# Nanobody variants against a Bacteroidales B3/B4 tRNA-binding domain-containing protein

The binder covers a helical surface of the B3/B4 tRNA-binding domain-containing protein from Bacteroidales. Residues from the beginning, middle and end of the target chain meet there, presenting a mixture of acidic, basic, polar and hydrophobic side chains. The binder is a 120-residue nanobody with three binding loops, CDR1, CDR2 and CDR3.

Target sequence: MILPIISPEISSIVNNYRVGIIEAIASNQATSSQLLEEIRSCSSWLQENFTTDFIKERSSIAATRAAYKAAGKDPSRYRPSCEQLARRVLQGKELYSISMLVDLGNLISLQSGYSVAVLDAAHIKGNTITFSIGREGEDYEGIGRGPLNIAHLPVWRDEIGSFATPTSDSVRTQCEPTTEKILIIINGFDGDVKHLTETMVYTEKLLLRFCEAEEIHSAIYP

Starting nanobody: QVQLQESGGGLVQPGGSLRLSCAASGFRLILYSMSWVRQAPGEGREWVSSINLLFFRTYYADSVKGRFTIARDNVKNTLYLLMDSLKSDDTAVYYCARNESSYSRDYDSWGQGTQVTVSS

Structure prediction before any mutation:
């Protein structure tokens, strides 16, 4: 079981940060029509309740942006994934379907407003992951965007280096068609333990319904 | 195979109460959004109430709000509609339906229905 450690550096930029960690054995395949319909209906719900001008005021997104600003990272330039996804939907654009696991993570992020990483756990080195702040010159290859400057950006590291940020996950830990062991990280910058807990329960239900999930272990930290 | 079987309908006087049940098989209720939909004689189907997969939130049509309660028993895998203060306008066949998605009023499975008749 992976043990998350939240660095004191995170406490300096956000009060009451909470992370939801879910580990499971799951099946990754092409996204089913039923999951696509869940995403479409969630997108419609988002369009009914938010606008592009207002979305940054959504509690979960606002808290993430505030943490970035406190760390000295411009959240408008290094936009958190939760905001990136929401803005794309609010602009009337469809999300590209990638795979069952990736699309499930996007659904969770749209619904909750949290930045969600869905990762291949086989590529995590060691049993401890640390959430801290990126350093000047630290190498990071983002999925679909190439090198990302993670200086001052909140970042998850394992024994060999950085692998996930709330802006973009790394190529090193991306899910593949053969992925079975997964790690899901739900970044709760708003300290709303009730909403995070509800999001964790939702995630487990989606894994059971769509990904044939087994051996689900979940916890909120601290 | 997905199956939904309603029961508990009947004849009742105005102001009375009924509890409808919907036994589900072939899937776990806790993993889906579920709805009650009714059809009065000569009319189209009317959404009544839903319980959402998301956090078990419940939703009601304005015509039944405050009088009807949707509930479920995850152990028995059974959905309920508790109907109080019944009116003649509530006379209909009541269907249990499984929502296609969490935010949609489209359904991928239906029961056969149970008749509720409210008359003096």
């Amino acid at each position: 079981m992976i043990l998350p450690i939240i660095s004191p550096e995170i406490s300096s930029i956000v009060n009451n940060y909470r992370v939801g960690i879910i580990e499971a054995i799951a099946s990754n395949q092409a996204t089913s029509s039923q999951l696509l319909e869940e995403i479409r209906s969630c997108s419609s719900w988002l369009q009914e309740n938010f606008t592009t001008d207002f979305i940054k005021e959504r509690s979960s997104i606002a808290a993430t942006r505030a943490a970035y600003k406190a760390a000295g990272k411009d959240p408008s330039r290094y936009r958190p994934s939760c905001e990136q996804l929401a803005r794309r939907v609010l602009q009337g654009k469809e999300l590209y379907s990638i795979s069952m696991l990736v699309d499930l993570g996007n659904l969770i992020s749209l619904q909750s407003g949290y930045s969600v990483a869905v990762l291949d756990a086989a590529h995590i080195k060691g049993n401890t992951i640390t959430f801290s702040i990126g350093r000047e010159g630290e190498d990071y290859e983002g999925i679909g965007r190439g090198p990302l400057n993670i200086a001052h950006l909140p970042v998850w590291r394992d024994e060999i280096g950085s692998f996930a940020t709330p802006t973009s996950d790394s190529v090193r830990t991306q899910c593949e068609p053969t992925t079975e062991k997964i790690l899901i990280i739900i970044n709760g910058f708003d300290g709303d333990v009730k909403h995070l807990t509800e999001t964790m329960v939702y995630t487990e239900k989606l894994l059971l319904r769509f990904c044939e999930a087994e051996e689900i272990h979940s916890a909120i930290y601290p | 195979q997905v199956q939904l079987q309603e029961s508990g309908g009947g004849l009742v006087q105005p102001g009375g109460s009924l509890r409808l049940s919907c036994a589900a098989s072939g899937f776990r209720l806790i993993l889906y959004s579920m709805s009650w939909v009714r059809q009065a004689p000569g009319e189209g189907r009317e959404w009544v109430s839903s319980i959402n997969l998301l956090f078990f939130r419940t939703y009601y049509a304005d015509s039944v709000k405050g009088r009807f309660t949707i509930a479920r028993d995850n152990v028995k895998n059974t959905l309920y509609l508790l109907m109080d203060s019944l009116k003649s306008d509530d006379t209909a066949v009541y269907y249990c339906a499984r929502n296609e998605s969490s935010y949609s009023r489209d359904y991928d499975s239906w029961g056969q229905g149970t008749q509720v008749t409210v008359s003096s």

All structures and binding effects described here are computed, and none is measured. Numbering is sequential along each chain and follows no antibody scheme. Each design adds one mutation to the running best, initially the starting nanobody, and is compared with it.

## Design 1: Ser101 to Ala

Binder Ser101, in CDR3, becomes alanine. The serine has no assignable contacts, because the starting nanobody cannot be placed reliably on the target. The mutation is predicted to improve binding greatly, and this design becomes the running best. Ala101 rests against target Glu37 and Glu38. A methyl group probably fits beside the carbon portions of these glutamates better than a side chain whose hydroxyl needs a partner.

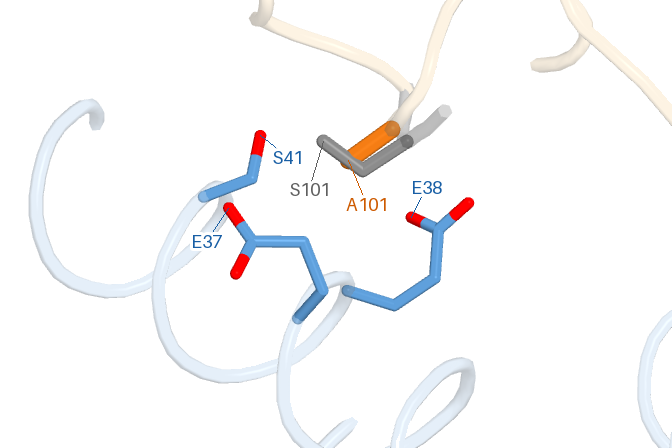
Ser101 to Ala beside target Glu37, Glu38 and Ser41, with the old side chain in gray, the new one in orange and the target residues in blue. Throughout, dashed lines are the polar contacts of just the one model drawn; the text goes by what most predictions agree on, which may be fewer bonds.

## Design 2: Tyr32 to Val

Valine replaces Tyr32 of CDR1, which lies against target Arg209. This is predicted to impair binding severely, so tyrosine stays. Val32 only grazes Arg209, and binder Leu31 also loses its packing there. The short side chain likely lacks the reach and flat face that an aromatic ring offers an arginine.

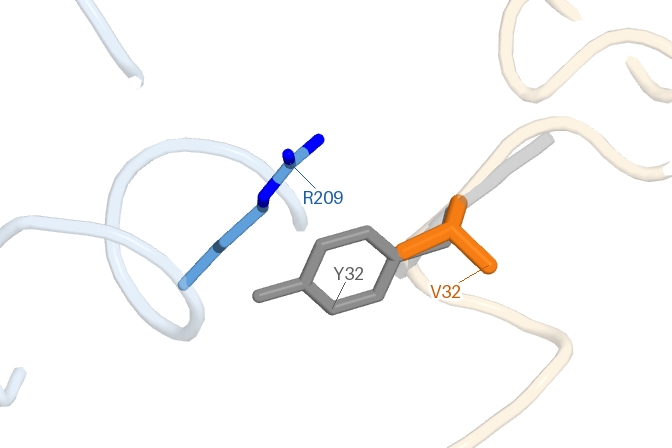
Tyr32 to Val, shown with target Arg209.

## Design 3: Phe55 to Asn

Phe55 of CDR2, in contact with target Glu198, is changed to asparagine. Predicted binding is essentially unchanged, and the running best keeps phenylalanine. Asn55 finds no lasting partner, and the hydrogen bond from binder Tyr103 to target Gln111 disappears. In this background, the ring's contact with the glutamate appears to contribute little.

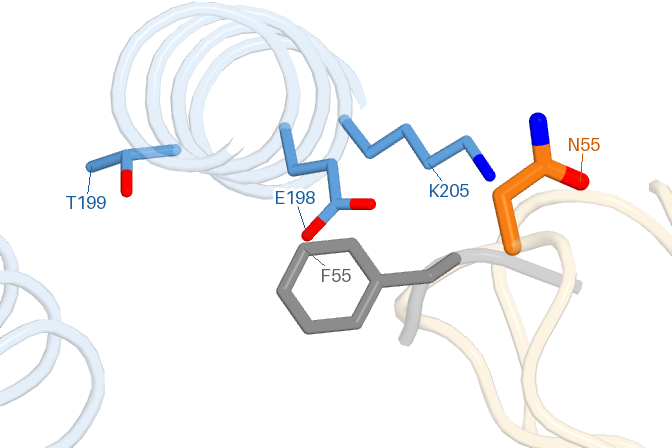
Phe55 to Asn near target Glu198, Thr199 and Lys205.

## Design 4: Ala101 to Pro

Proline takes the place of binder Ala101, which touches target Glu37 and Glu38. The change is predicted to impair binding sharply and is dropped. The variant has no dependable placement on the target. Proline restricts the backbone and removes its amide hydrogen, either of which could distort CDR3.

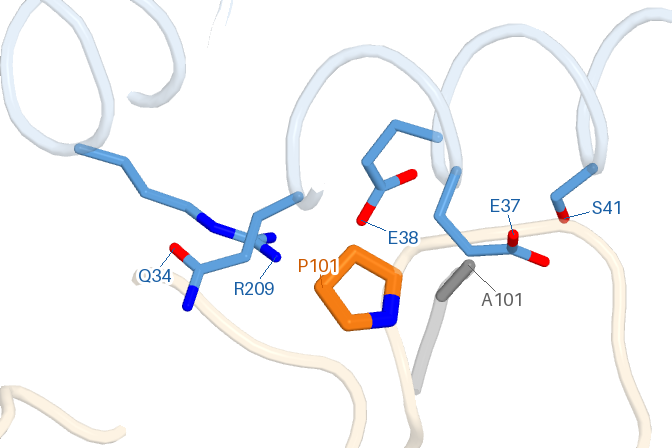
Ala101 to Pro, laid onto the earlier design's pose, with target Gln34, Glu37, Glu38, Ser41 and Arg209.

## Design 5: Tyr103 to Ser

Tyr103 of CDR3 becomes serine. The tyrosine lies across target Ser41, Cys42 and Trp45, and forms a hydrogen bond to Gln111 and a backbone hydrogen bond to Ser41. Serine is predicted to impair binding greatly, and tyrosine is retained. The modelled complex is too uncertain to assign new contacts. In this background, the nanobody may depend on the tyrosine's interactions to settle into place.

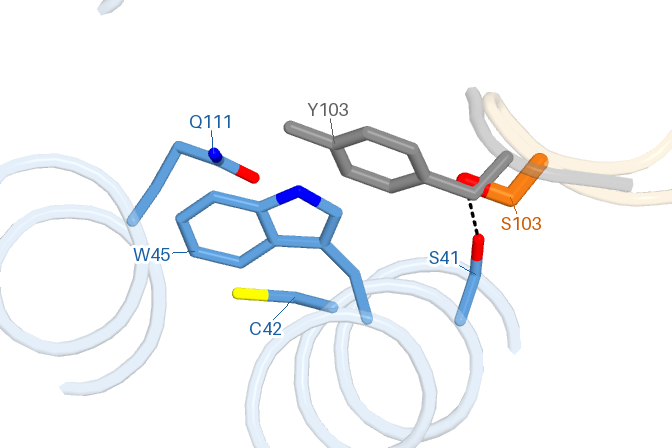
Tyr103 to Ser with target Ser41, Cys42, Trp45 and Gln111.

## Design 6: Ala101 to Arg

Binder Ala101, next to target Glu37 and Glu38, is changed to arginine. A large impairment of binding is predicted, so alanine remains. No reliable binding geometry emerges. Although a positive charge would complement the glutamates, the position probably has too little room for so long a side chain.

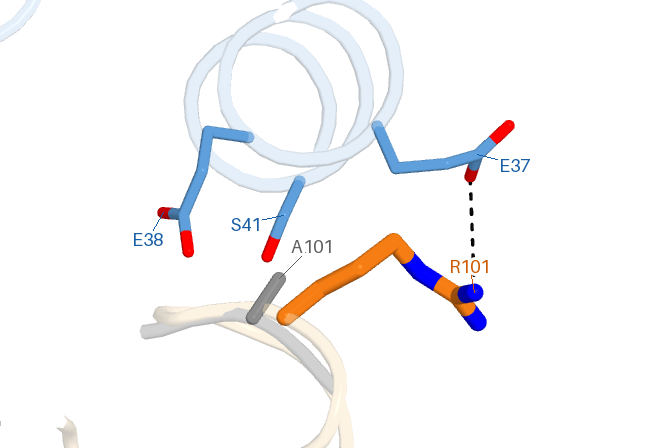
Ala101 to Arg beside target Glu37, Glu38 and Ser41.

## Design 7: Leu31 to Val

Valine replaces Leu31 of CDR1, which nestles among target Lys205, Leu208 and Arg209 and makes a backbone hydrogen bond to Arg209. The mutation is predicted to impair binding heavily and is not carried forward. The nanobody's position becomes uncertain. Valine is shorter and branches closer to the backbone, so it may fail to fill the nonpolar patch formed by the target's leucine and the stems of its lysine and arginine.

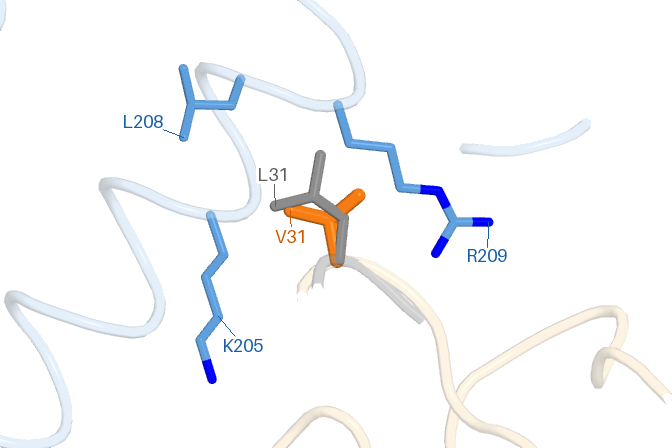
Leu31 to Val among target Lys205, Leu208 and Arg209.

## Design 8: Tyr103 to Thr

Binder Tyr103, which contacts target Ser41, Cys42, Trp45 and Gln111, becomes threonine. Binding is predicted to be severely impaired, and the running best stands. As with serine, the variant cannot be positioned with confidence. Threonine's additional methyl group apparently does not replace what tyrosine supplies in this background.

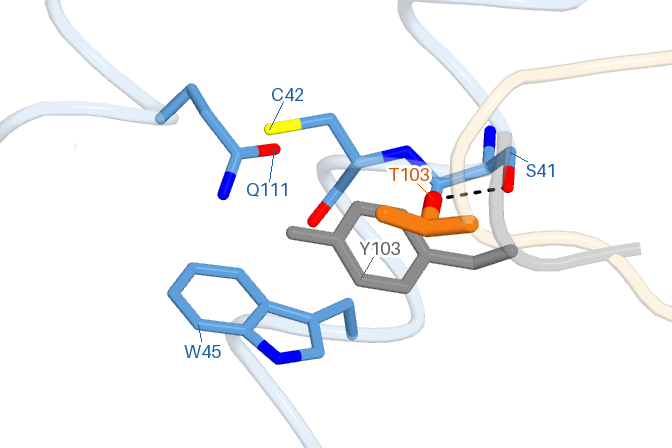
Tyr103 to Thr, shown with target Ser41, Cys42, Trp45 and Gln111.

## Design 9: Leu54 to Val

In CDR2, valine replaces Leu54, which sits against target Gln111 and Tyr202. This mutation is predicted to improve binding, and it joins Ala101 in the running best. Val54 keeps both contacts, while binder Leu53 gains packing against target Tyr202 and binder Phe55 reaches target His195 and Tyr202. The smaller side chain plausibly lets its neighbours settle closer to the helix.

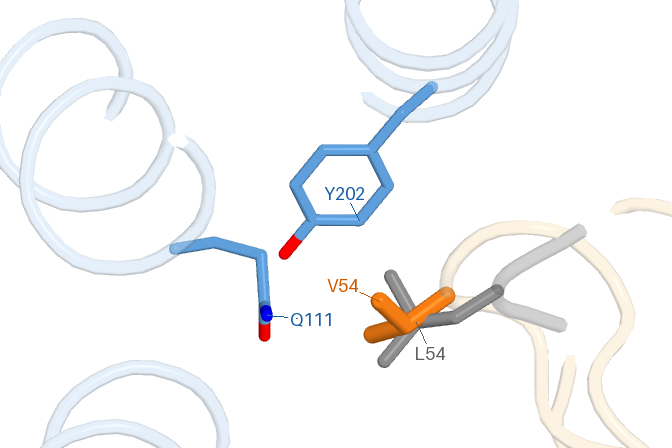
Leu54 to Val next to target Gln111 and Tyr202.

## Design 10: Leu31 to Ile

Binder Leu31, in contact with target Lys205, Leu208 and Arg209, is exchanged for its isomer, isoleucine. The exchange is predicted to impair binding, so leucine is kept. Ile31 touches the same residues and preserves the backbone hydrogen bond to Arg209, leaving the loss unexplained by the contacts. Branching near the backbone, a feature shared with valine, may fit less well here.

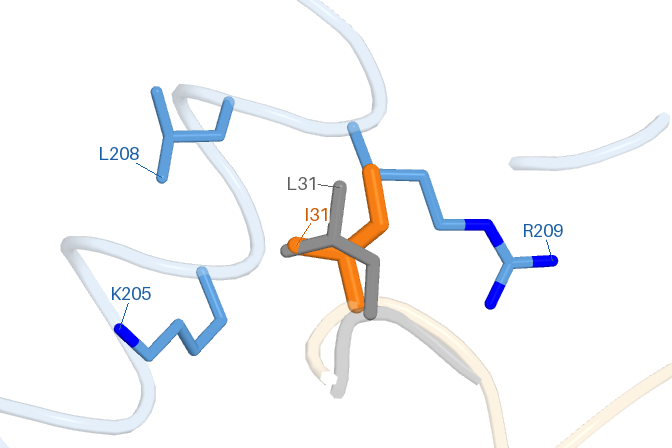
Leu31 to Ile with target Lys205, Leu208 and Arg209.

## Design 11: Ile30 to Ser

Ile30 of CDR1, which leans on target Lys205, becomes serine. Little change in binding is predicted, and isoleucine stays in the running best. Ser30 makes only marginal contact with the lysine, suggesting that hydrophobic packing from this position is largely dispensable.

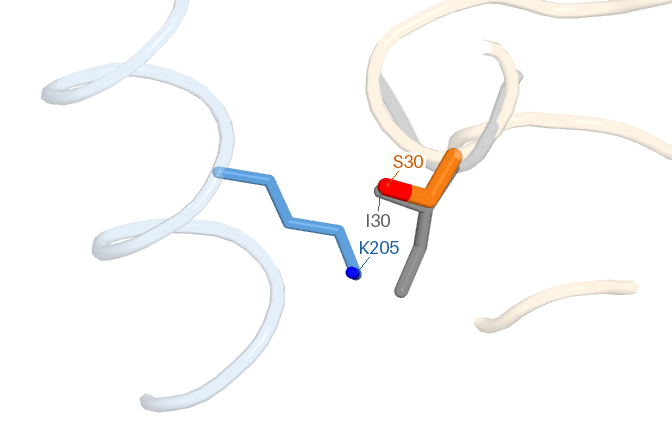
Ile30 to Ser beside target Lys205.

## Design 12: Ser102 to Lys

Lysine replaces Ser102 of CDR3, which hydrogen-bonds to target Glu38 through both backbone and side chain. It is predicted to impair binding greatly, and serine remains. Lys102 keeps only the backbone bond and reaches target Tyr202, while binder Arg57 gains a salt bridge to target Glu198. However, binder Leu53, Val54 and Phe55 lose contact with target Lys205, Gln111 and His195, respectively. The long side chain likely displaces CDR2, in addition to sacrificing the hydroxyl's bond.

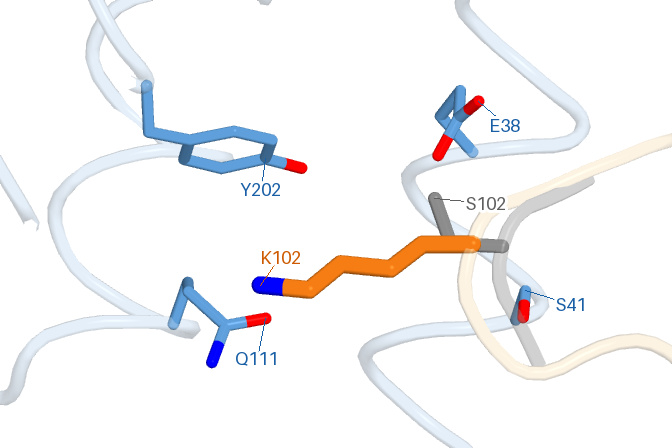
Ser102 to Lys among target Glu38, Ser41, Gln111 and Tyr202.

## Design 13: Phe55 to Thr

Binder Phe55, now lying against target His195, Glu198 and Tyr202, is changed to threonine. The prediction is a large impairment of binding, and the mutation is set aside. Thr55 has no persistent target contact, and binder framework residue Arg72 comes near the likewise positive target Lys205. The contrast with the tolerated asparagine may reflect the ring's broader packing once Val54 is present. Since both substitution and background differ, a poor fit of threonine itself is also possible.

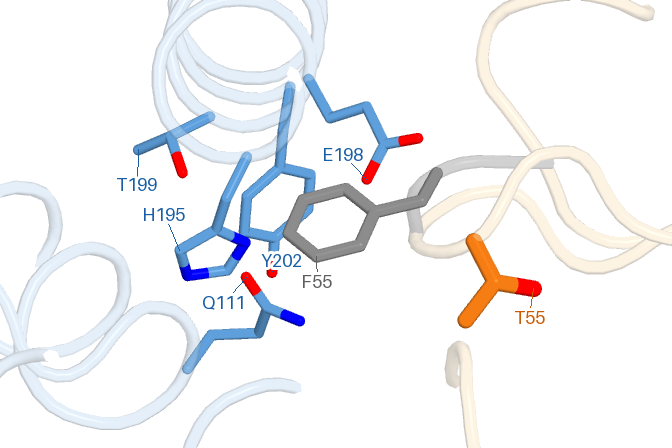
Phe55 to Thr with target Gln111, His195, Glu198, Thr199 and Tyr202.

## Design 14: Tyr32 to Trp

Tryptophan replaces binder Tyr32, which rests on target Arg209. Binding is predicted to stay about the same, and the running best retains tyrosine. Trp32 maintains the arginine contact and also reaches target Gln34. Taken with the valine result, this suggests that an aromatic face against the arginine matters, whereas extra ring area adds little.

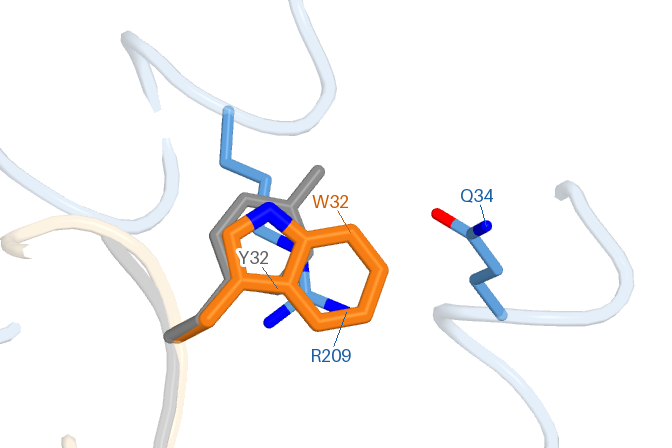
Tyr32 to Trp near target Gln34 and Arg209.

## Design 15: Phe56 to Asp

Phe56 of CDR2, packed against target Lys205, becomes aspartate. The mutation is predicted to improve binding and is carried forward with Ala101 and Val54. Asp56 forms a salt bridge with Lys205, and pairing with the lysine's charge is probably worth more than the ring's packing. Binder Arg72 also approaches this lysine, but any repulsion seems to be outweighed.

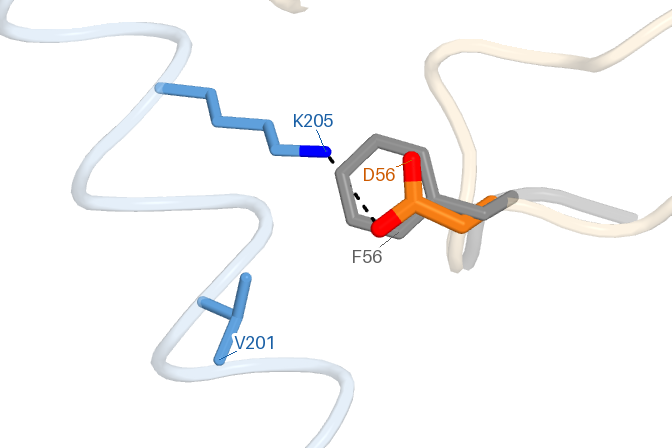
Phe56 to Asp beside target Val201 and Lys205.

## Design 16: Leu31 to Glu

Glutamate replaces binder Leu31, which touches target Lys205, Leu208 and Arg209. It is predicted to impair binding and is not adopted. Glu31 keeps the packing against Leu208 and Arg209 and the backbone hydrogen bond to Arg209, but loses Lys205, to which binder Leu53 gains a backbone hydrogen bond. The glutamate forms no salt bridge despite its basic neighbours, so the site appears to reward nonpolar fit over charge.

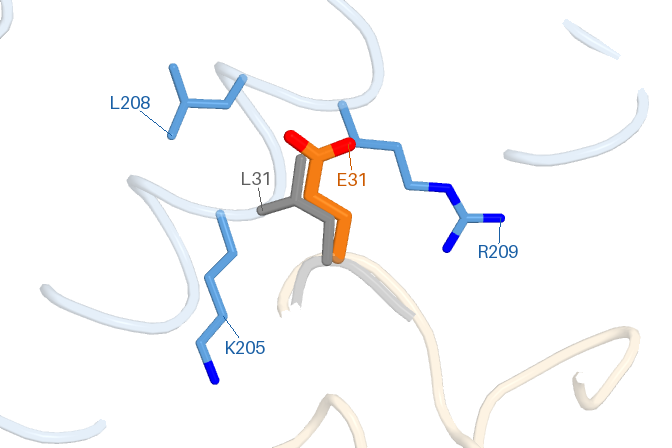
Leu31 to Glu among target Lys205, Leu208 and Arg209.

## Design 17: Tyr103 to Asn

Binder Tyr103 becomes asparagine. The tyrosine covers target Ser41, Cys42, Trp45 and Gln111, with hydrogen bonds to Ser41 and Gln111. No appreciable change in binding is predicted, and tyrosine stays. Asn103 merely brushes Ser41 and Trp45, while binder Phe55 gains contact with target Gln111. These contacts do not readily explain why asparagine is tolerated when serine and threonine are not. CDR2, now carrying Val54 and Asp56, may reduce reliance on the tyrosine, or asparagine may suit the loop better.

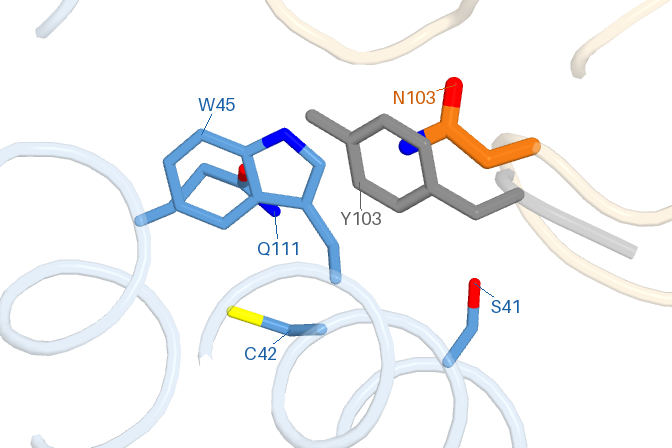
Tyr103 to Asn with target Ser41, Cys42, Trp45 and Gln111.

## The resulting nanobody and its interface

Design 15 is the best overall, combining Ser101 to Ala, Leu54 to Val and Phe56 to Asp. Its interface is modelled with confidence, and it is predicted to bind far better than the starting nanobody.

Final sequence: QVQLQESGGGLVQPGGSLRLSCAASGFRLILYSMSWVRQAPGEGREWVSSINLVFDRTYYADSVKGRFTIARDNVKNTLYLLMDSLKSDDTAVYYCARNEASYSRDYDSWGQGTQVTVSS

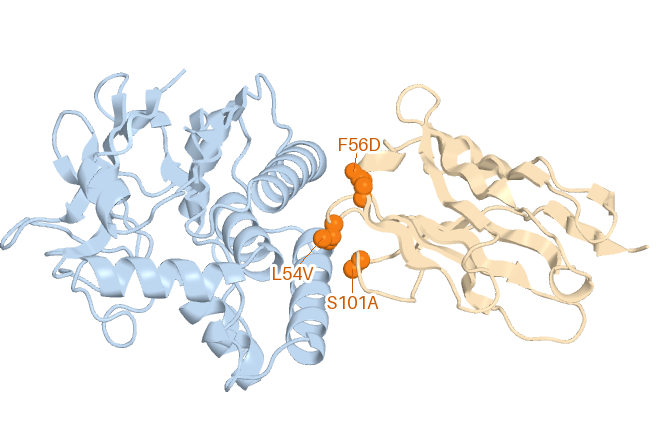
The whole final complex, with the target in pale blue, the binder in pale orange and the side chains that differ from the start (Val54, Asp56 and Ala101) as orange spheres.

The predictions favor an interface shared among all three loops. In CDR3, they favor compact residues: alanine at position 101 against target Glu37 and Glu38, and serine at 102 to hydrogen-bond with Glu38. Tyrosine at 103 covers the patch around target Trp45, although asparagine is tolerated in the final background.

In CDR1, the preferred residues are leucine at 31, against target Lys205, Leu208 and Arg209, and an aromatic at 32, against Arg209, while position 30 accepts serine. In CDR2, they are valine at 54 and phenylalanine at 55, both near target Tyr202, and aspartate at 56 to pair with target Lys205.

The predictions disfavor serine, proline or arginine at binder position 101, lysine at 102, valine at 32, and valine, isoleucine or glutamate at 31. Serine or threonine at 103 and threonine at 55 also fare poorly in the backgrounds tested. A nearby opposite charge on the target is not sufficient reason to add a charged residue: doing so improves predicted binding at position 56, where the new side chain forms a salt bridge, but impairs it at 31, 101 and 102, where size and shape appear to matter more.